The target, a bacterial protein of the DJ-1/PfpI family: MGKILIVLSAADHWMRADGTLAPAGFWAEELINMHRVLVAAGQEVDVATPGGMTPVPDPDSLNQEFVGPDAARFKAYLEALAPCLRSTLRLSDVSAATYGAVVIPGGHGPLEDLYKDPDMGRLLEEADRGE

The starting design, a 77-residue minibinder: MTDVFIAVPVFVDADDDDAVRMLRRLVRHPGLDDVRLTLVRDAGDVRIEVDDPRLELVAATPSSGGAVVSQLFRYRR

This is the structural model for those sequences.
Amino acid sequence: MGKILIVLSAADHWMRADGTLAPAGFWAEELINMHRVLVAAGQEVDVATPGGMTPVPDPDSLNQEFVGPDAARFKAYLEALAPCLRSTLRLSDVSAATYGAVVIPGGHGPLEDLYKDPDMGRLLEEADRGE
Amino acid sequence: MTDVFIAVPVFVDADDDDAVRMLRRLVRHPGLDDVRLTLVRDAGDVRIEVDDPRLELVAATPSSGGAVVSQLFRYRR
């Protein structure tokens, strides 16, 4: 019944286990597939990021050599979404009670910011309690 | 009631457990620190197996390029 919230990382890099830094972000196909299906089903979708910052896709998720021929389609979809992604809600301002579901597209970006974000933790606790 | 879904890109040929670390860290809740997460590779298929009813794999979708399987987990208490 309620709206759907997509939470995206705002990170553009992450630290690997061996201490090296690598480019990161949300995984494009994860976001695109979920967003497309929800909108096609007529769901109202909000997008939130830490601090309301503009999220970036992991460059590997748009690299044809890595993800195959759909890379061009992913790029085009993200270009169409760009206005929405530039004006995300602040994660600190959202409440689980407003939404029927919270969806978190993965990738290496969440390993840099979301996992340690206290607002992400609060949101998961609220959803877990059914609040 | 608010459902939580977490999508994890699992890399078919990765040498490490990045996908498991990703899921464990995203679910980050004190009650889940001890959840066993195992990456299983079988005949070109890859998935994260979870031995906890709070995380249920609800879909696994290969990318068109075949390098990634997107796994969608429902998280609930």

The site centered on a target strand running from Ala101 to Pro105. The binder's first strand lay alongside it, with Asp3, Phe5 and Ala7 making backbone hydrogen bonds. The binder's first helix faced target residues including Leu111, Leu114 and Tyr115, while its fifth strand reached the target's Trp27, Glu30 and Met34. Every structure and outcome described here was predicted by computer, and none comes from an experiment. All substitutions were in the binder, and each variant was built on and compared with the running best, initially the starting design.

Variant 1 combined Phe5Leu and Arg21Tyr, and it ranked about level with the start. In the first strand, leucine kept the backbone pairing and the contact with target Val103, though it no longer reached Ala101. In the helix, Tyr21 rested against target Trp14, which arginine had only grazed. Neither substitution was kept.

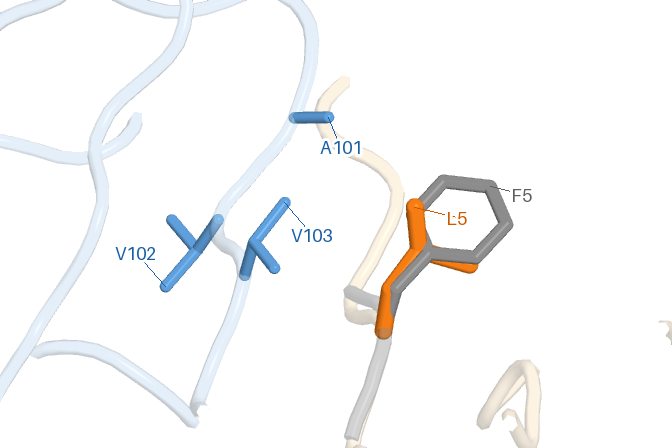
Phe5Leu beside target Ala101, Val102 and Val103, with the old side chain gray, the new one orange and target residues blue. The close-ups each come from a single predicted structure, whose polar contacts are dashed; some don't hold up in repeat predictions, and the text doesn't count them.

With Asp3His, Ala7Phe and Tyr75Asn, variant 2 was a far poorer predicted binder. It could not be placed reliably on the target, so its contacts offered no explanation. Positions 3 and 7 had both paired with the target backbone, but no single substitution could be blamed.

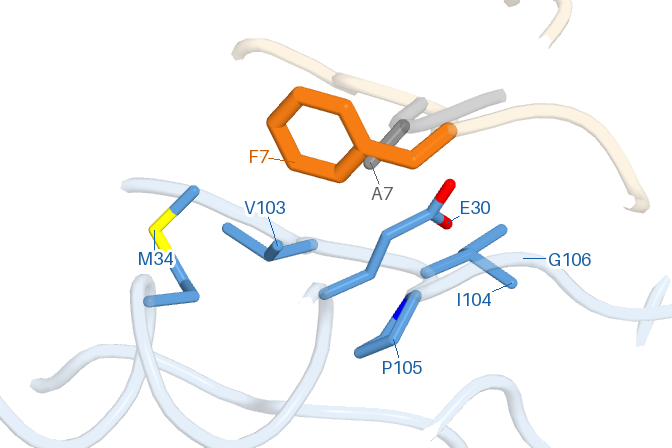
Ala7Phe with target Glu30, Met34 and Val103 to Gly106.

Met22Val and Ser64Pro made variant 3, and computed binding went down. Met22 had stretched from the helix across target Gly106, Gly107, His108 and Leu111, whereas the short valine reached only Leu111. Proline removed the loop's hydrogen bond to target Asp70. Either loss could have mattered.

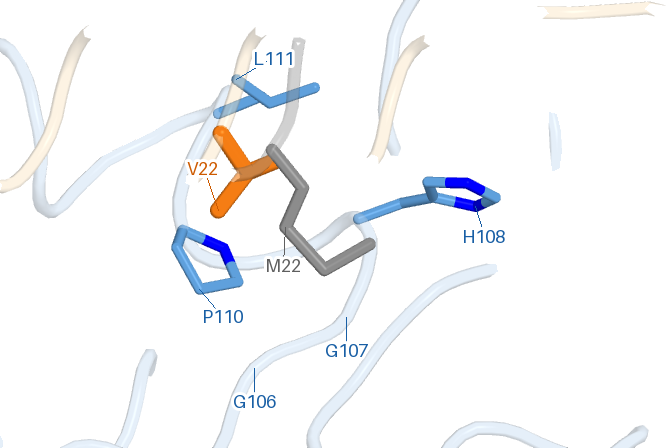
Met22Val near target Gly106, Gly107, His108 and Leu111.

Variant 4 carried Met1Leu and Asp3Glu, leaving predicted affinity essentially unchanged. The terminal residue stayed marginal to the interface. Glu3 preserved the backbone bonds to target Gly100 and Val102 and added a contact with Ala101, as might suit a position that binds mainly through its main chain.

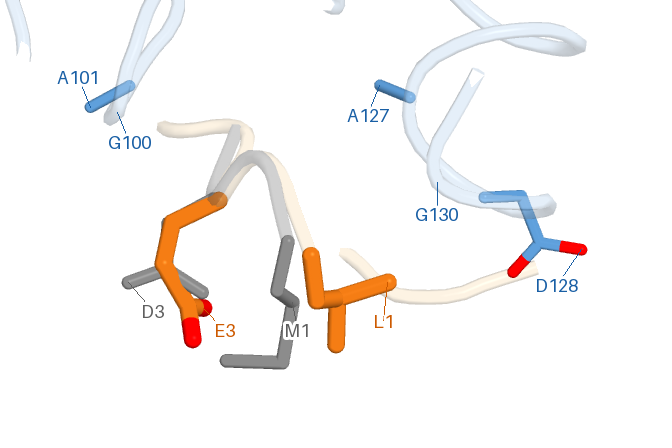
Met1Leu and Asp3Glu near target Gly100, Ala101, Ala127 and Asp128.

Predicted affinity decreased sharply in variant 5, which contained Ile6Val, Val8Arg and Arg21Lys. Val6 still met target Ile104, Arg8 only brushed Glu30, as valine had, and Lys21 made no lasting contact. Elsewhere, binder Pro9 lost target Glu30 and binder Leu72 lost target Met34. A long, charged side chain at position 8 may have disturbed how the strands sat.

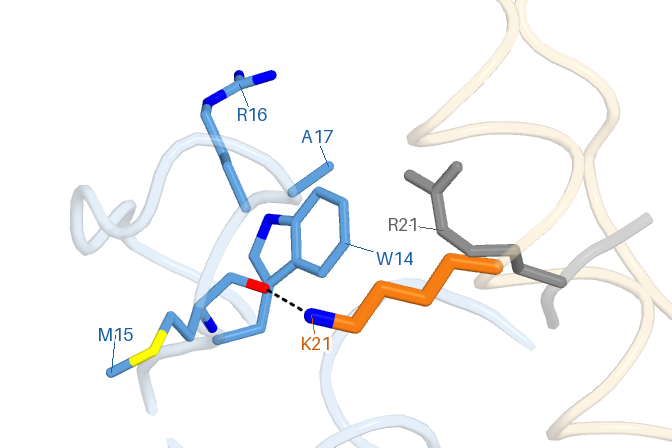
Arg21Lys near target Trp14, Met15, Arg16 and Ala17.

Variant 6, with Met22Gln and Ser64His, ranked much the same as the running best. Glutamine, similar in length to methionine, stayed against target Gly107 and Leu111 and hydrogen-bonded to the Gly107 backbone. His64 leaned on target Asp70 without serine's hydrogen bond, suggesting that this bond was dispensable.

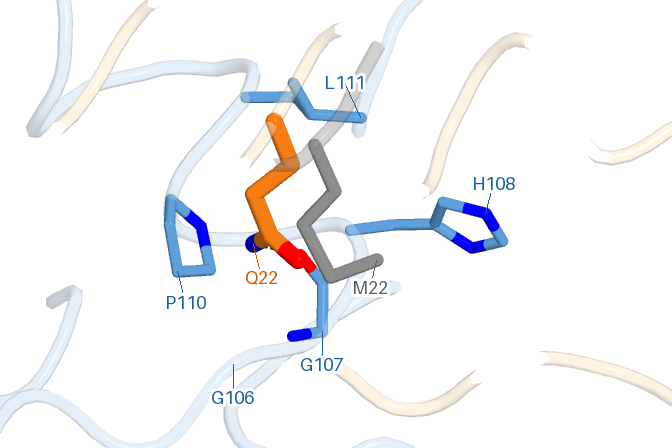
Met22Gln near target Gly106, Gly107, His108 and Leu111.

Arg28Lys, Ser70Ile and Tyr75Phe together made variant 7 inferior by the score. Lys28 kept the helix's contact with target Tyr115 and added hydrogen bonds to the backbone of Leu114, Tyr115 and Asp117. In the fifth strand, however, Ile70 replaced a hydrogen bond to target Glu30 with nonpolar contact, and Phe75 lost a faint contact with Asp128. Removing hydroxyl groups near carboxylates plausibly outweighed the new bonds.

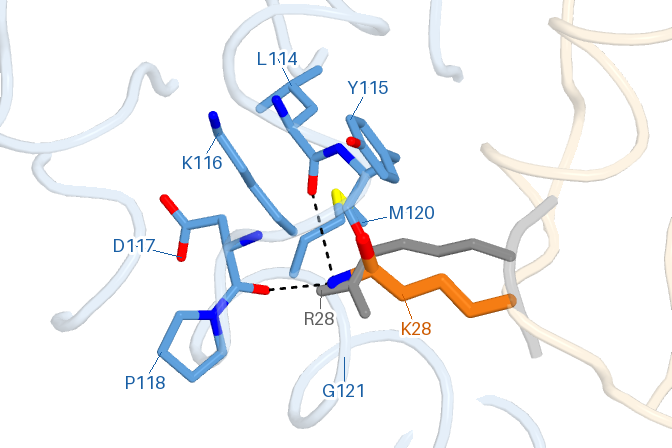
Arg28Lys beside target Leu114, Tyr115, Lys116 and Asp117.

Variant 8 introduced Phe5Pro, Asp18Asn and Gly65Glu, and computed binding went down steeply. No trustworthy complex emerged. Proline has no backbone NH to donate, so it probably disrupted the pairing of position 5 with target Val102 and Ile104. The other substitutions may have contributed, since Asp18 had touched target Trp14 and Gly65 had bonded to the backbone of target Val67.

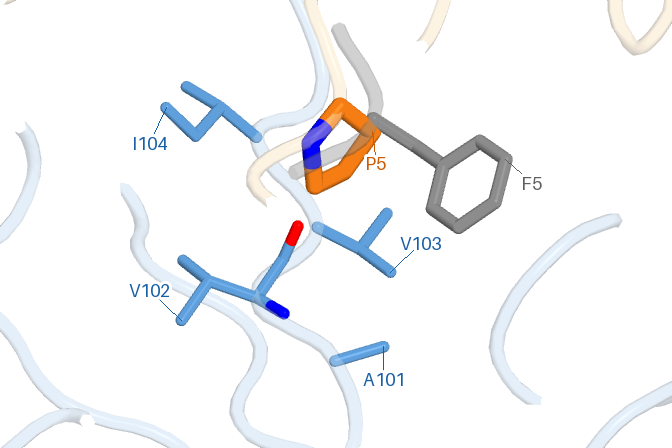
Phe5Pro, laid onto the earlier design's pose, beside target Ala101 to Ile104.

For variant 9, Met22Phe and Arg25Ala left the ranking about where it was. Phe22 covered target Gly106, Pro110 and Leu111, while Ala25 kept Tyr115 but gave up Leu111. Since glutamine had also been tolerated at position 22, reach may have mattered more there than polarity.

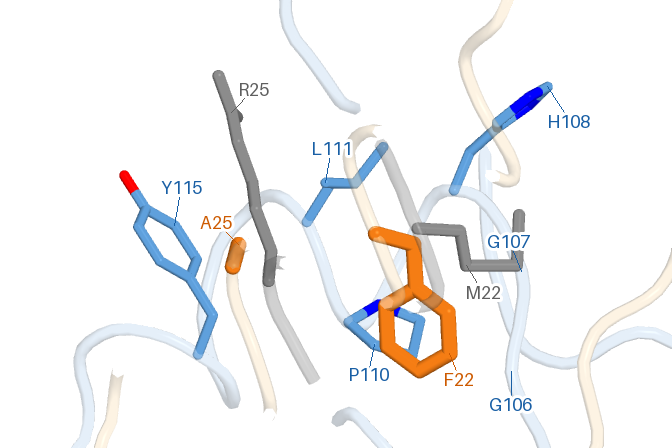
Met22Phe and Arg25Ala near target Gly106, Pro110, Leu111 and Tyr115.

Variant 10 paired Ile6Tyr with Val8Arg and was a poorer predicted binder. Tyr6 retained the contact with target Ile104, and Arg8 again found no firm partner. The binder's helix lost contacts with target Gly107 and Pro110, and its Arg77 lost a salt bridge to target Asp128. Both variants containing Val8Arg had ranked lower, but both also altered position 6.

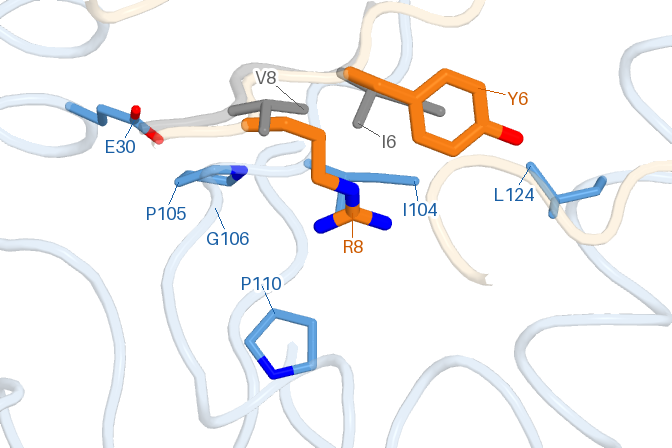
Ile6Tyr and Val8Arg near target Glu30, Ile104, Pro105 and Gly106.

Variant 11 brought together Phe5Leu, Val68Arg and Leu72Met, with no appreciable change in computed binding. Leu5 behaved as before, and Met72 took over leucine's contact with target Met34. Arg68 stayed against target Trp27 and formed salt bridges with Glu29 and Glu30. First-strand contacts with target Ile104, Glu30 and Trp27 disappeared, perhaps offsetting that gain.

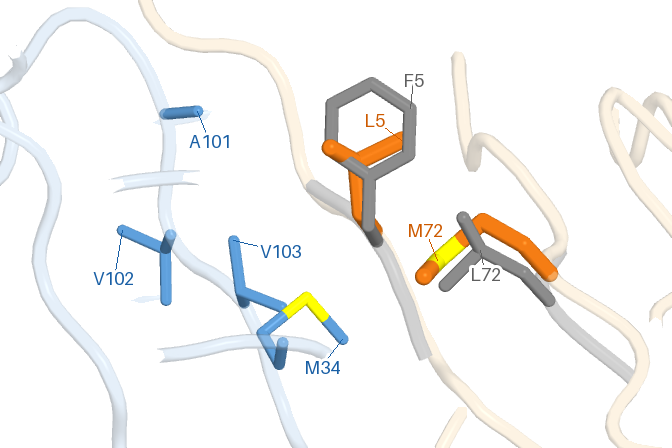
Phe5Leu and Leu72Met with target Met34, Ala101, Val102 and Val103.

His29Pro, Ser64Arg and Gln71Asn gave variant 12, which ranked higher. In the loop, Arg64 formed a salt bridge with target Asp70 where serine had made a hydrogen bond. Pro29 gave up histidine's contact with target Glu125, and position 71 stayed clear of the target. The charge pair was the most visible explanation, although it was never tested alone. All three substitutions were carried forward in the new running best.

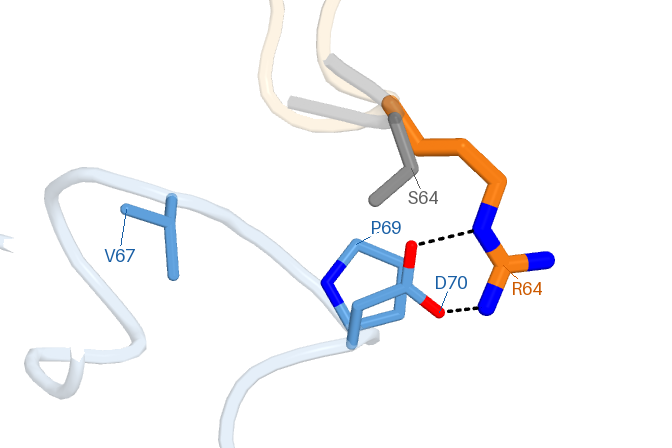
Ser64Arg near target Val67, Pro69 and Asp70.

Variant 13 added Phe5Met, Pro9Val and Arg76Gln, and it was far inferior by the score. Its position on the target was too uncertain to interpret. Pro9 had nestled among target Trp27, Glu30, Gly106 and Gly107, and Phe5 had covered Ala101 and Val103, whereas Arg76 had been peripheral. The first-strand changes were therefore the likelier causes.

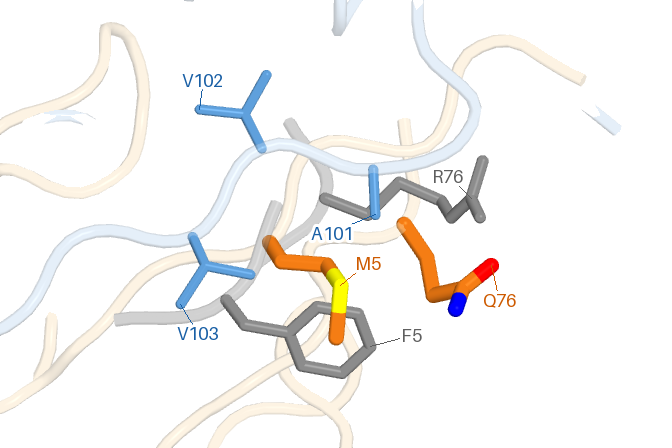
Phe5Met and Arg76Gln, laid onto the earlier design's pose, with target Ala101, Val102 and Val103.

Arg25Leu and Pro30Leu came next, in variant 14, and predicted affinity increased greatly. Leu25 kept the contact with target Tyr115 but not Leu111. Leu30 reached target Leu124, whereas proline had made no stable contact. Binder Pro29 now settled against target Gly121 and Leu124, and binder Tyr75 hydrogen-bonded to target Asp128. The helix had probably gained a better nonpolar face for this hydrophobic patch, though the credit could not be divided. Both leucines were kept in the new running best.

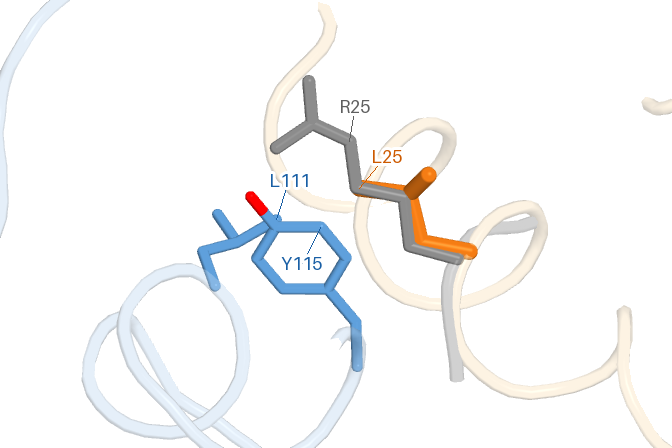
Arg25Leu beside target Leu111 and Tyr115.

Variant 15, bearing Phe11Arg, Leu30Gly and Ala67Glu, ranked far lower. Arg11 kept target Phe66 but lost Trp27, which the phenylalanine ring had also contacted. Gly30 scarcely reached target Leu124, and Glu67 lay against Phe66, as alanine had. Shedding hydrophobic contact and placing charges beside an aromatic ring were both plausible costs.

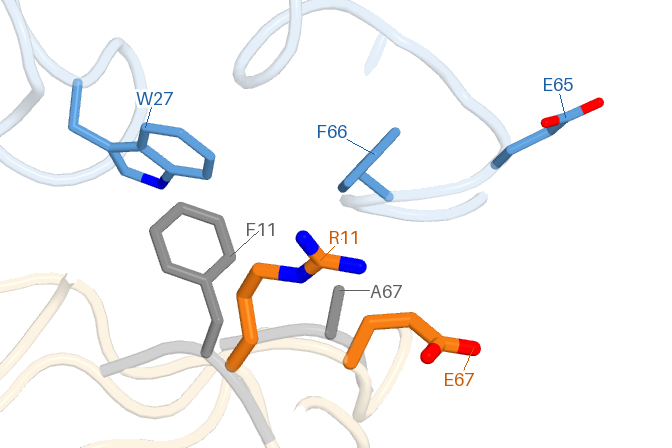
Phe11Arg and Ala67Glu near target Trp27, Glu65 and Phe66.

Ala7Phe, Pro9Asn and Tyr75Lys left variant 16 a comparable predicted binder, and they were not kept. Phe7 spread over target Glu30, Met34, Val103 and Pro105 but lost the backbone bond to Gly106. Asn9 stayed against target Trp27 and hydrogen-bonded to Glu30 and the Gly107 backbone. Lys75 replaced tyrosine's hydrogen bond to target Asp128 with a salt bridge. Phenylalanine could thus fit at position 7 in this setting, so its bulk alone was a doubtful explanation for variant 2.

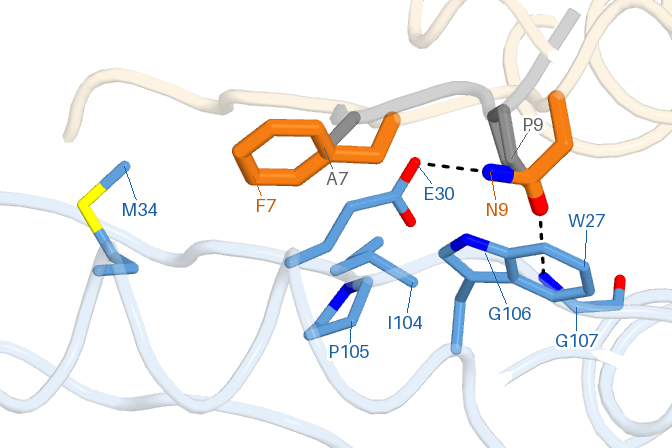
Ala7Phe and Pro9Asn near target Trp27, Glu30, Met34, Pro105 and Gly107.

With Asp18Tyr and Pro29Ala, variant 17 showed a large decrease in predicted affinity. In the running best, Asp18 had touched target Trp14 and hydrogen-bonded to His108. Tyrosine lost both interactions, instead lying against target Gly107, His108 and Leu111 and bonding to the Gly107 backbone. Ala29 lost target Gly121 and Leu124, and binder Leu26 lost target Leu114. Changes at either end of the helix could have unseated it.

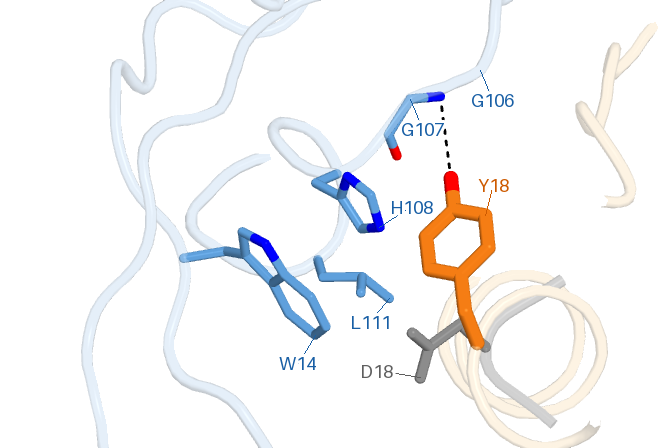
Asp18Tyr near target Trp14, Gly107, His108 and Leu111.

The best design overall was variant 14, a far better predicted binder than the start, with a confidently modelled interface. It carried Arg25Leu, His29Pro, Pro30Leu, Ser64Arg and Gln71Asn.

Its sequence: MTDVFIAVPVFVDADDDDAVRMLRLLVRPLGLDDVRLTLVRDAGDVRIEVDDPRLELVAATPSRGGAVVSNLFRYRR

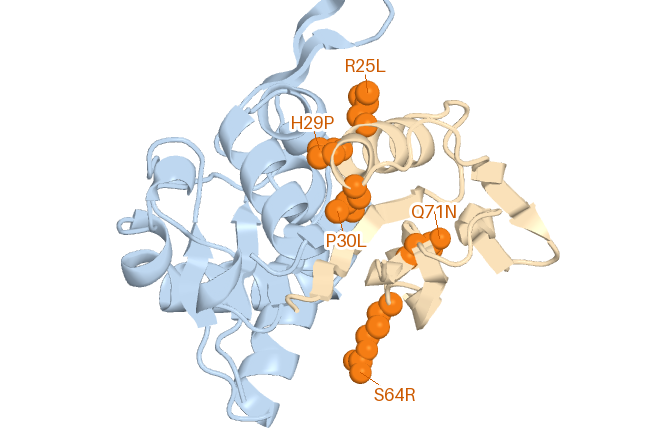
The final complex, with the target pale blue, the binder pale orange and side chains that differ from the start as orange spheres.

The predictions favored a binder whose positions 3, 5 and 7 paired with the target backbone from Gly100 to Gly106, with phenylalanine or leucine at 5 covering target Val103. Binder Pro9 and Phe11 suited the surface around target Trp27, although asparagine was tolerated at 9 in one combination. Along the helix, the preference was for Asp18 beside target His108, a side chain with reach at 22, and nonpolar Leu25, Leu26, Pro29 and Leu30 against target Leu114, Tyr115 and Leu124. The target's acidic residues were best met with polar or basic partners: Ser70 for Glu30, Arg64 near Asp70, and Tyr75 and Arg77 for Asp128.

The predictions argued against proline at binder position 5, arginine at 8 or 11, valine at 22, tyrosine at 18, isoleucine at 70, and smaller side chains at 29 and 30. Each of these appeared only alongside other substitutions, so each remained a caution and not a demonstrated cause.